The starting design was a 73-residue minibinder aimed at a peptidase A2 domain-containing protein from an unclassified Sulfolobus, and modelling could not settle on where it sat. All structures and binding outcomes here were computed, and none were measured.

Target (possibly one domain of the protein): MSNIKPNLKVFSFSDIMGNKIPLIDVEVECPKYNSWMRIKGLIDSGSRYSLLSEERIKNCFHSSSFLDVVSINGLWRERYKAKIKILENVINISVVSFDMNSINLPIIPEMILGRESVLDKVVMTFYKNNYFSIYID

Starting binder: NRAGDIGPPVPLVFPLSDRRLVAEILDRIAAKAGDPSTEIRVRREGDEIFVLVEGITAAAAADLREIVDEAQQ

Folding the sequences together gives this model.
């Protein structure tokens, strides 16, 4: 029997009060506990950076994961290297620590999947307002 | 240099444990400087964080040092 690795998955938008939101479950490595956190991620190609809950970073990341400090809309925030799991693939990314409660959405995600760096490592396809897919080659 | 002239670059060094403090200090610098010519670069080397602030006046550099001193006690 051959091994089958999924490299394409199709998702429905989350329908929240009539708003179609591209939310997915992602697993983010928690180095302090050698475990994986399952959290809600919002796909946002309009965001340069991927953002992660500052509370999750404070509780789960070692200082050795720290990369630098970057500016987001005039606010300076810590950036960390991280590992996520999408489609059973572990991907090395960077995330910026951010107060996710400051985001004005009906549901507050714990992560923003932005261009640097999640969306720069996958292929996204949107099928109107019905479905979207993620492909990793 | 006179207080209104752009002064030399200002280097700052912090231990890695102060990384959150660095972000807070940079927020305060950015809020106070307000000058688009001000450039801030941050890099980590081992257990230290190096910050270089360029394009600020001698007066702003003095304010920056007070901000850093206040934040570190």
């Amino acid at each position: 029997m051959s091994n089958i690795k999924p490299n394409l998955k199709v998702f429905s938008f989350s329908d929240i009060m009539g708003n179609k939101i591209p939310l997915i479950d992602v697993e983010v490595e928690c180095p302090k506990y050698n475990s994986w956190m399952r959290i809600k991620g919002l796909i946002d190609s309009g965001s340069r950076y991927s953002l992660l809950s500052e509370e999750r970073i404070k509780n789960c990341f070692h200082s050795s994961s720290f990369l630098d400090v970057v500016s987001i809309n005039g606010l300076w925030r810590e950036r960390y290297k991280a590992k996520i799991k999408i489609l059973e693939n572990v991907i090395n990314i960077s995330v910026v620590s951010f107060d996710m409660n400051s985001i004005n959405l009906p549901i507050i995600p714990e992560m923003i999947l932005g261009r640097e760096s999640v969306l720069d490592k996958v292929v996204m396809t949107f099928y109107k307002n019905n479905y979207f897919s993620i492909y990793i080659d | 240099n006179r207080a209104g002239d752009i002064g030399p670059p200002v280097p700052l060094v912090f231990p890695l444990s102060d990384r959150r403090l660095v972000a807070e200090i940079l927020d305060r610098i950015a809020a106070k400087a307000g000058d688009p010519s001000t450039e801030i670069r941050v890099r980590r080397e081992g257990d230290e964080i190096f910050v270089l602030v360029e394009g600020i006046t001698a007066a702003a550099a003095a304010d920056l040092r007070e901000i850093v001193d206040e934040a570190q006690q």

The first variant carried R41->Y, in the binder's second strand. Its interface with the target was predicted to be worse than the starting design's. The mutation traded a positive charge for an aromatic ring, but neither version docked reliably, so no contacts explain the drop.

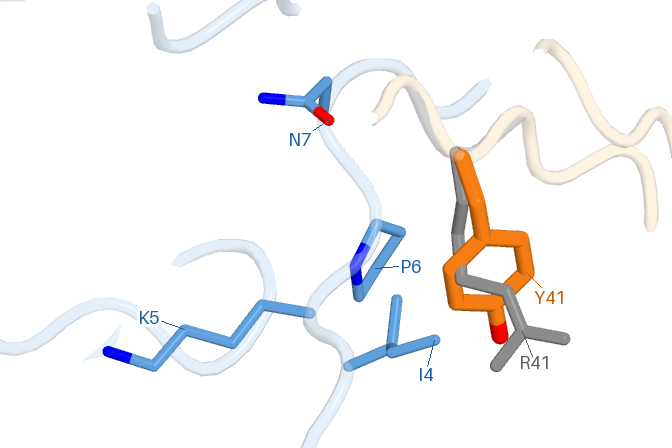
R41->Y near target K5, P6 and N7, with the old binder laid onto the new pose; close-ups show old side chains in gray, new ones in orange and target residues in blue. The close-ups each come from a single predicted structure, whose polar contacts are dashed; the text goes by what most predictions agree on, which may be fewer bonds.

Given L16->H in a loop, with R20->N and D27->L in the first helix, the model expected diminished binding. The helix lost two charges and the loop became more polar, while the binder's placement stayed uncertain.

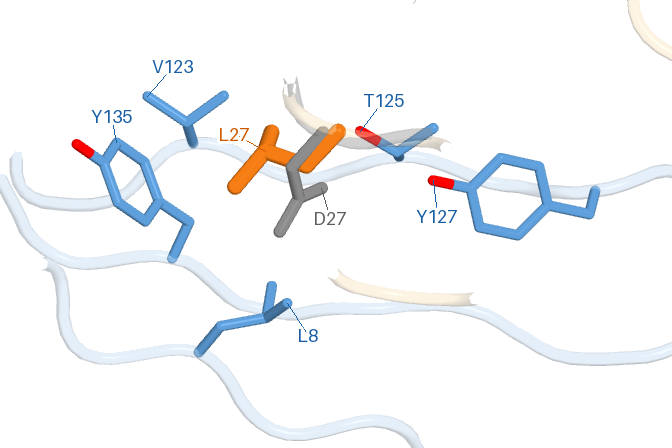
D27->L near target V123, T125 and Y127, with the old binder laid onto the new pose.

Next came I49->D, in the third strand, and the computed verdict was detrimental. Aspartate is a poor strand former, which may have mattered, though there was still no dependable interface to inspect.

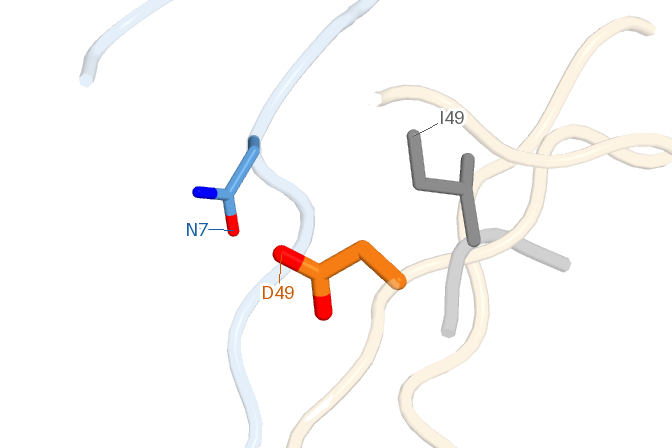
I49->D near target N7, with the old binder laid onto the new pose.

The binder bearing L16->P, R20->M and A23->I was predicted to stick less well than the starting design. Stiffening the loop and making the first helix greasier did not produce a definite binding site.

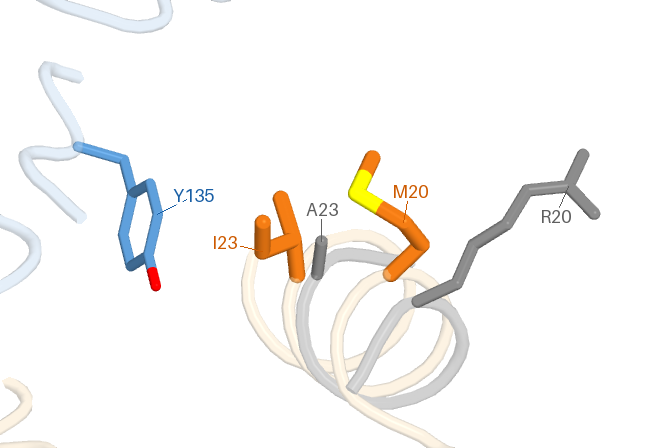
A23->I and R20->M near target Y135, with the old binder laid onto the new pose.

For the variant with L26->Y and D27->A in the first helix and I49->E in the third strand, the modelled interface was worse. It too failed to settle on the target, leaving the cause open.

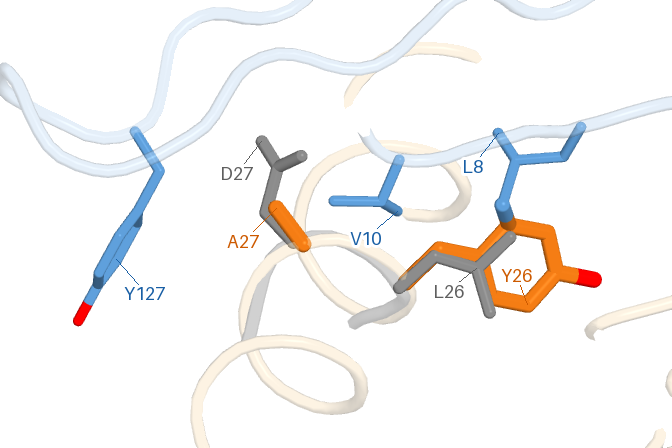
D27->A and L26->Y near target L8, V10 and Y127, with the old binder laid onto the new pose.

Given A23->N in the first helix, plus V42->M and R44->F in the second strand, expected binding was diminished. The larger nonpolar side chains on the strand found no reliable partners.

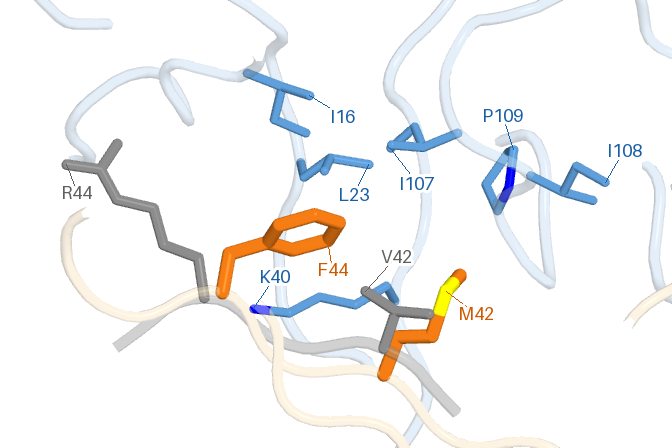
R44->F and V42->M near target I16, L23 and I107, with the old binder laid onto the new pose.

L26->F, I40->V and R44->I were tested together, and the computed verdict was detrimental. Valine and isoleucine generally suit strands, but docking remained ambiguous. The starting design was still the best so far.

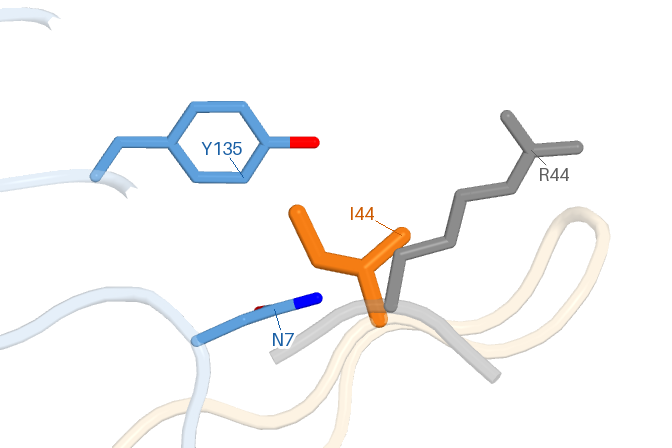
R44->I near target N7 and Y135, with the old binder laid onto the new pose.

The binder bearing A30->S, in the first helix, was predicted to stick better than the starting design, and the mutation was kept. There was now a well-defined complex, with the serine hydrogen bonding to target W76. Alanine has no hydroxyl to offer, so this small polar addition plausibly helped fix the binder's position.

In this arrangement, the binder's first helix and its second and third strands faced a stretch of target running from S63 to Y80. Binder L26 and I40 lay against target W76, while binder L16, R19, R44 and I49 gathered around target F66.

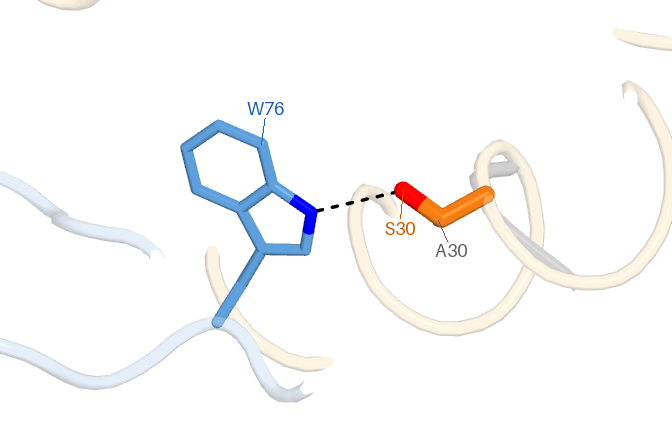
A30->S beside target W76.

For the variant adding R19->E, R44->Y and I49->L, the predicted interface was far worse, and the defined docking disappeared. All three original residues had touched target F66. Binder R19 had also hydrogen bonded to target Y80, and binder R44 to the backbone of target S64 and F66. Tyrosine cannot readily copy arginine's flexible reach to a backbone, and glutamate at 19 might be repelled by target E78, but the mutations cannot be judged separately.

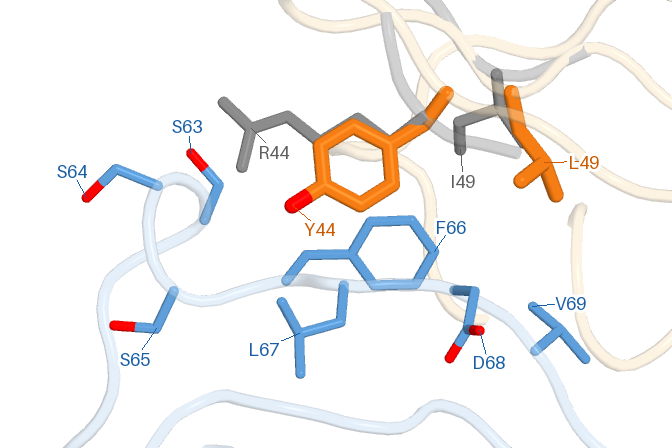
R44->Y and I49->L near target S64, F66 and D68, with the variant laid onto the earlier design's pose.

Given L26->Y, D27->S and I49->L, the model expected greatly diminished binding and could no longer place the binder. The two leucine and isoleucine side chains had supplied nonpolar contact, L26 with target W76 and I49 with target F66. Binder D27 had hydrogen bonded to the backbone of target W76 and formed a salt bridge with target R77. Serine may have been too short for that backbone bond, or the other swaps may have fitted the aromatic rings poorly.

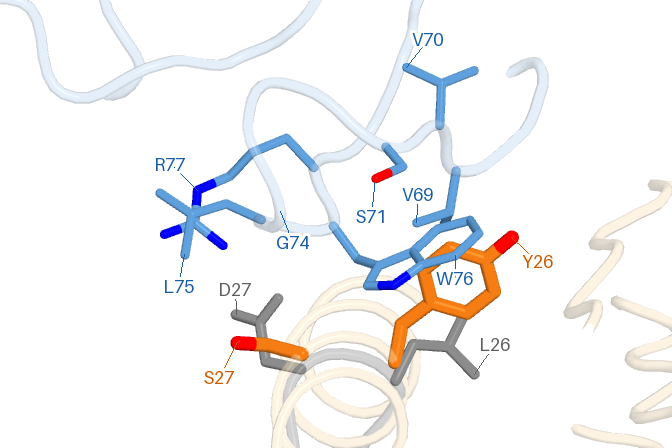
D27->S and L26->Y near target L75, W76 and R77, with the variant laid onto the earlier design's pose.

The next variant combined R20->E, I40->M and R44->T, and the computed verdict was strongly detrimental, with no stable placement. Binder R20 had rested against target E78, so glutamate there would bring like charges together. Threonine at 44 probably could not reach the target backbone as arginine had, and methionine changed the shape presented to target W76. Any of these could have contributed.

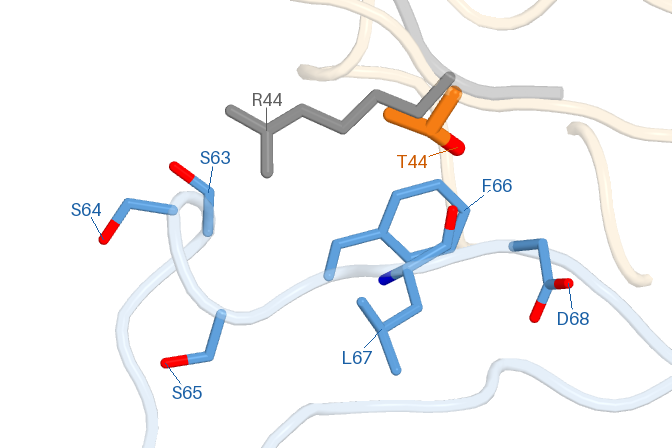
R44->T near target S64, S65 and F66, with the variant laid onto the earlier design's pose.

The binder bearing L16->M, I40->K and V42->P was predicted to stick less well than the best design so far, and its docking became uncertain. Binder L16 had touched target S63 and F66, I40 had touched target W76, and V42 had touched target D68 and V69. Lysine put a charge into a nonpolar contact, and proline removed a backbone NH from a strand, both plausible liabilities.

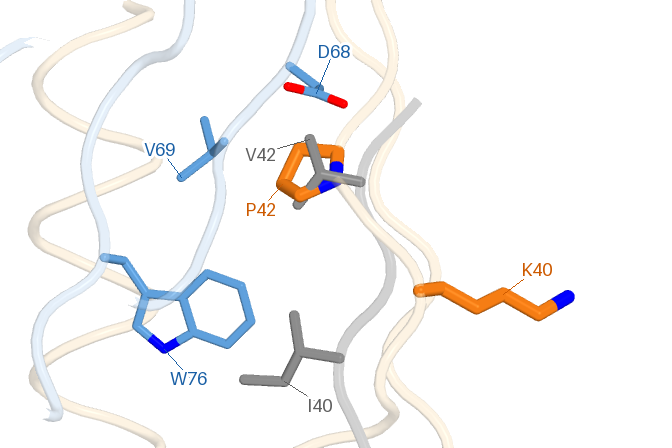
V42->P and I40->K near target D68, V69 and W76.

For the variant with T38->I, E39->R and I40->V, the modelled interface was better, and all three were carried forward. Binder positions 38, in a loop, and 39, in the second strand, made no consistent target contact before or after. Valine at 40 leaned on target W76 just as isoleucine had. The contacts therefore don't explain the gain, though they show that a smaller branched side chain could serve at 40.

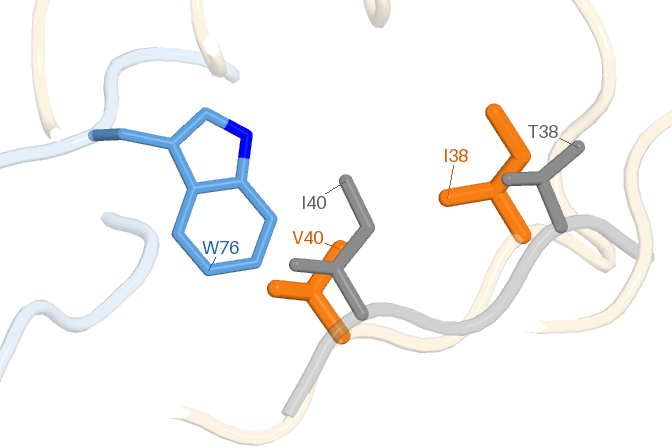
I40->V and T38->I near target W76.

Given R19->H alone, expected binding was essentially unaltered, so arginine stayed. Histidine kept the contact with target S63 and F66, but gave up target Y80 and hydrogen bonded to target S63 and E78 instead. Nearby, binder V22 picked up contact with target V69 as binder V42 lost it. The exchanges apparently balanced, suggesting that position 19 did not need arginine specifically.

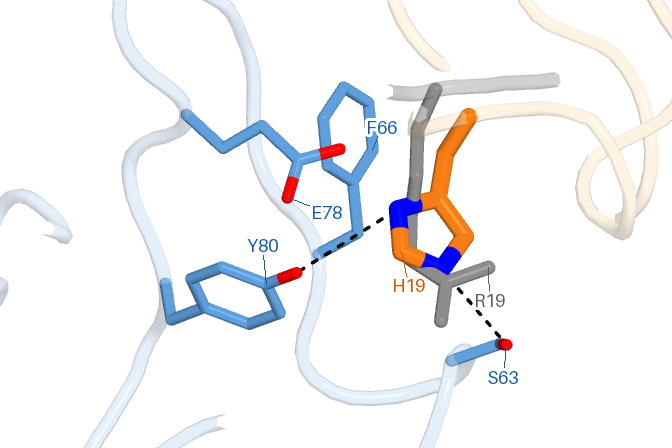
R19->H among target S63, F66, E78 and Y80.

R19->Q, V42->I and R44->I came next, and the computed verdict was strongly detrimental. The binder lost its defined position. Isoleucine at 44 has no side-chain donor to replace arginine's hydrogen bonds to the backbone of target S64 and F66. That is an attractive explanation, but the extra bulk at 42, beside target D68 and V69, and the shorter side chain at 19 came with it.

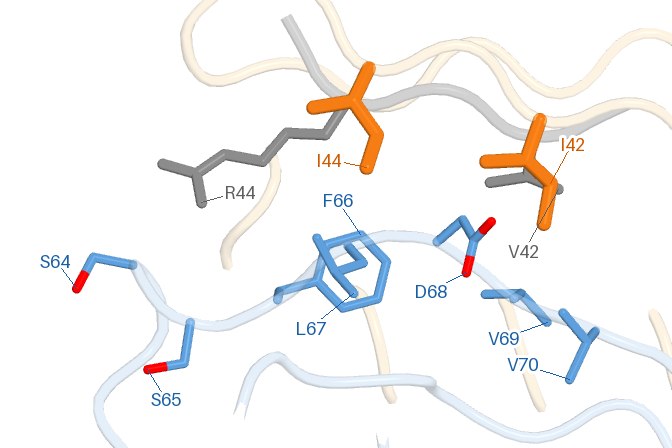
R44->I and V42->I near target S64, F66, D68 and V69, with the variant laid onto the earlier design's pose.

The binder bearing R19->P, A23->V and D27->N, all in the first helix, was predicted to stick better and became the best design so far. Alanine at 23 had only grazed target V69, W76 and R77, whereas valine sat firmly against them and reached target E78, probably filling spare room. Asparagine at 27 gave up the salt bridge with target R77, but kept the hydrogen bond to the target W76 backbone and lay against target L75 and W76. Proline at 19 retained target S63 and F66 while losing Y80.

Elsewhere, binder L16 gained a backbone hydrogen bond to target S63, binder R20 exchanged its backbone hydrogen bond to target E78 for a salt bridge, and binder V42 shifted from target V69 to F66. No single mutation can take the credit, but the bonds to target R77 and Y80 were evidently dispensable in this combination.

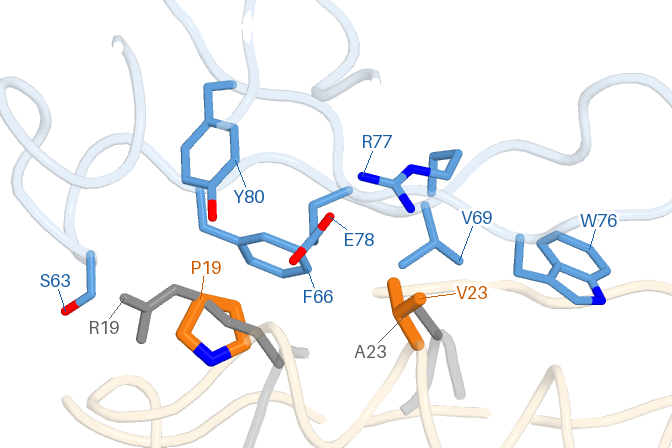
R19->P and A23->V among target F66, V69, W76, R77 and E78.

For the variant with P19->Y, V22->I and A62->P, the predicted interface was better, and all three were kept. Tyrosine at 19 spanned target S63, F66, E78 and Y80 and restored the hydrogen bond to Y80. A ring tipped with a hydroxyl suits such a mix of aromatic and polar neighbors. Binder V22 had only brushed target V69, while the longer isoleucine nestled against both V69 and F66. Position 62, in the second helix, had no lasting target contact either way.

The broader coverage probably outweighed the losses. Binder L16 gave up its contact with target F66 and its hydrogen bond to target S63, and binder R20 lost its salt bridge.

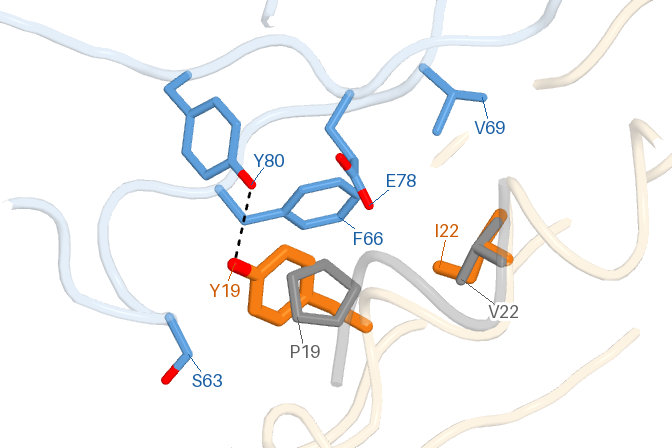
P19->Y and V22->I among target F66, V69, E78 and Y80.

Given Y19->Q, V42->T and I49->E, the model expected greatly diminished binding, with no trustworthy docking. Glutamine removed the ring lying across target F66 and Y80, threonine added polarity beside target D68, and glutamate replaced a nonpolar neighbor of target F66 with a charge. Stripping hydrophobic cover from F66 is a reasonable, though unisolated, explanation.

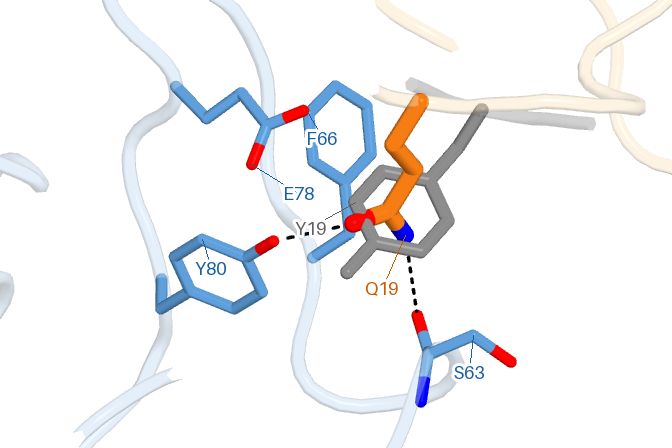
Y19->Q among target S63, F66, E78 and Y80.

V23->Y was then tested alone, and the computed verdict was strongly detrimental. Valine had fitted among target V69, W76, R77 and E78, and with tyrosine the model no longer found a consistent complex. The ring was most likely too large for that space, preventing the helix from lying against the target.

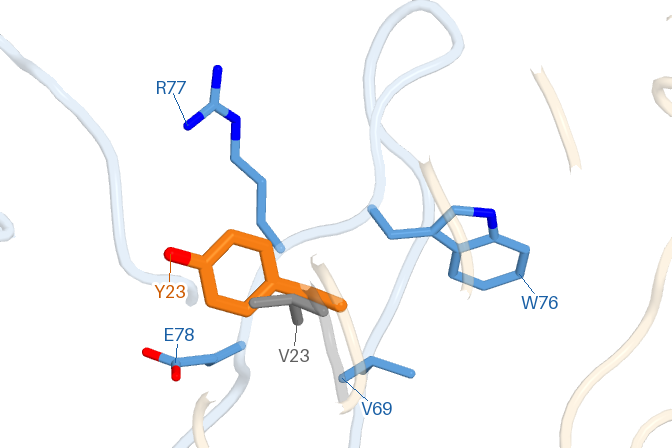
V23->Y among target V69, W76, R77 and E78.

The best design overall was therefore the one from the P19->Y, V22->I and A62->P step. Relative to the start, it carried R19->Y, V22->I, A23->V, D27->N, A30->S, T38->I, E39->R, I40->V and A62->P. It was predicted to bind far better, with a confidently modelled interface.

Final binder: NRAGDIGPPVPLVFPLSDYRLIVEILNRISAKAGDPSIRVRVRREGDEIFVLVEGITAAAAPDLREIVDEAQQ

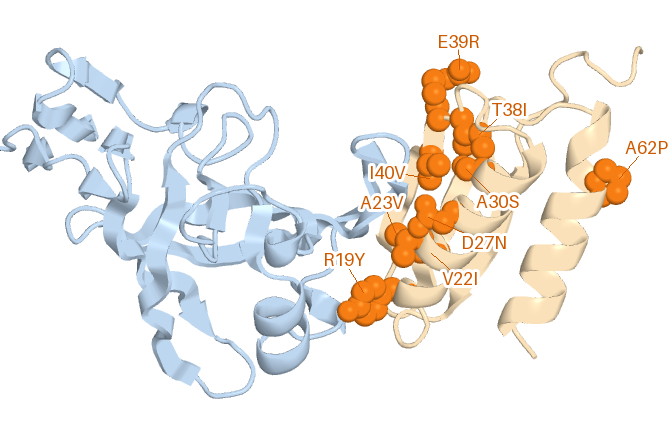
The final complex, with the target in pale blue, the binder in pale orange and side chains that differ from the start as orange spheres.

The predictions favor a binder that covers target W76, F66 and V69 with well-fitted nonpolar side chains and adds hydrogen bonds at the edges. Around W76, that meant binder V23, L26, I38 and V40, with N27 bonding to the target backbone and a small hydroxyl at 30. The A30->S gain was the only one traced to a single mutation. On the F66 side, the predictions favor isoleucine at binder 22 and 49, and tyrosine at 19 reaching target Y80, although that position accepted other shapes. Binder L16 against target S63, V42 against target D68 and R44 bonding to the target S64 backbone completed the interface.

The clearest thing to avoid is a large ring at binder position 23. The predictions also argue against an acidic residue at 49 and, more tentatively, against replacing R44, putting aromatics at 26, introducing a charge at 40 or placing proline at 42. Those last changes appeared only in combinations, so their individual costs remain uncertain.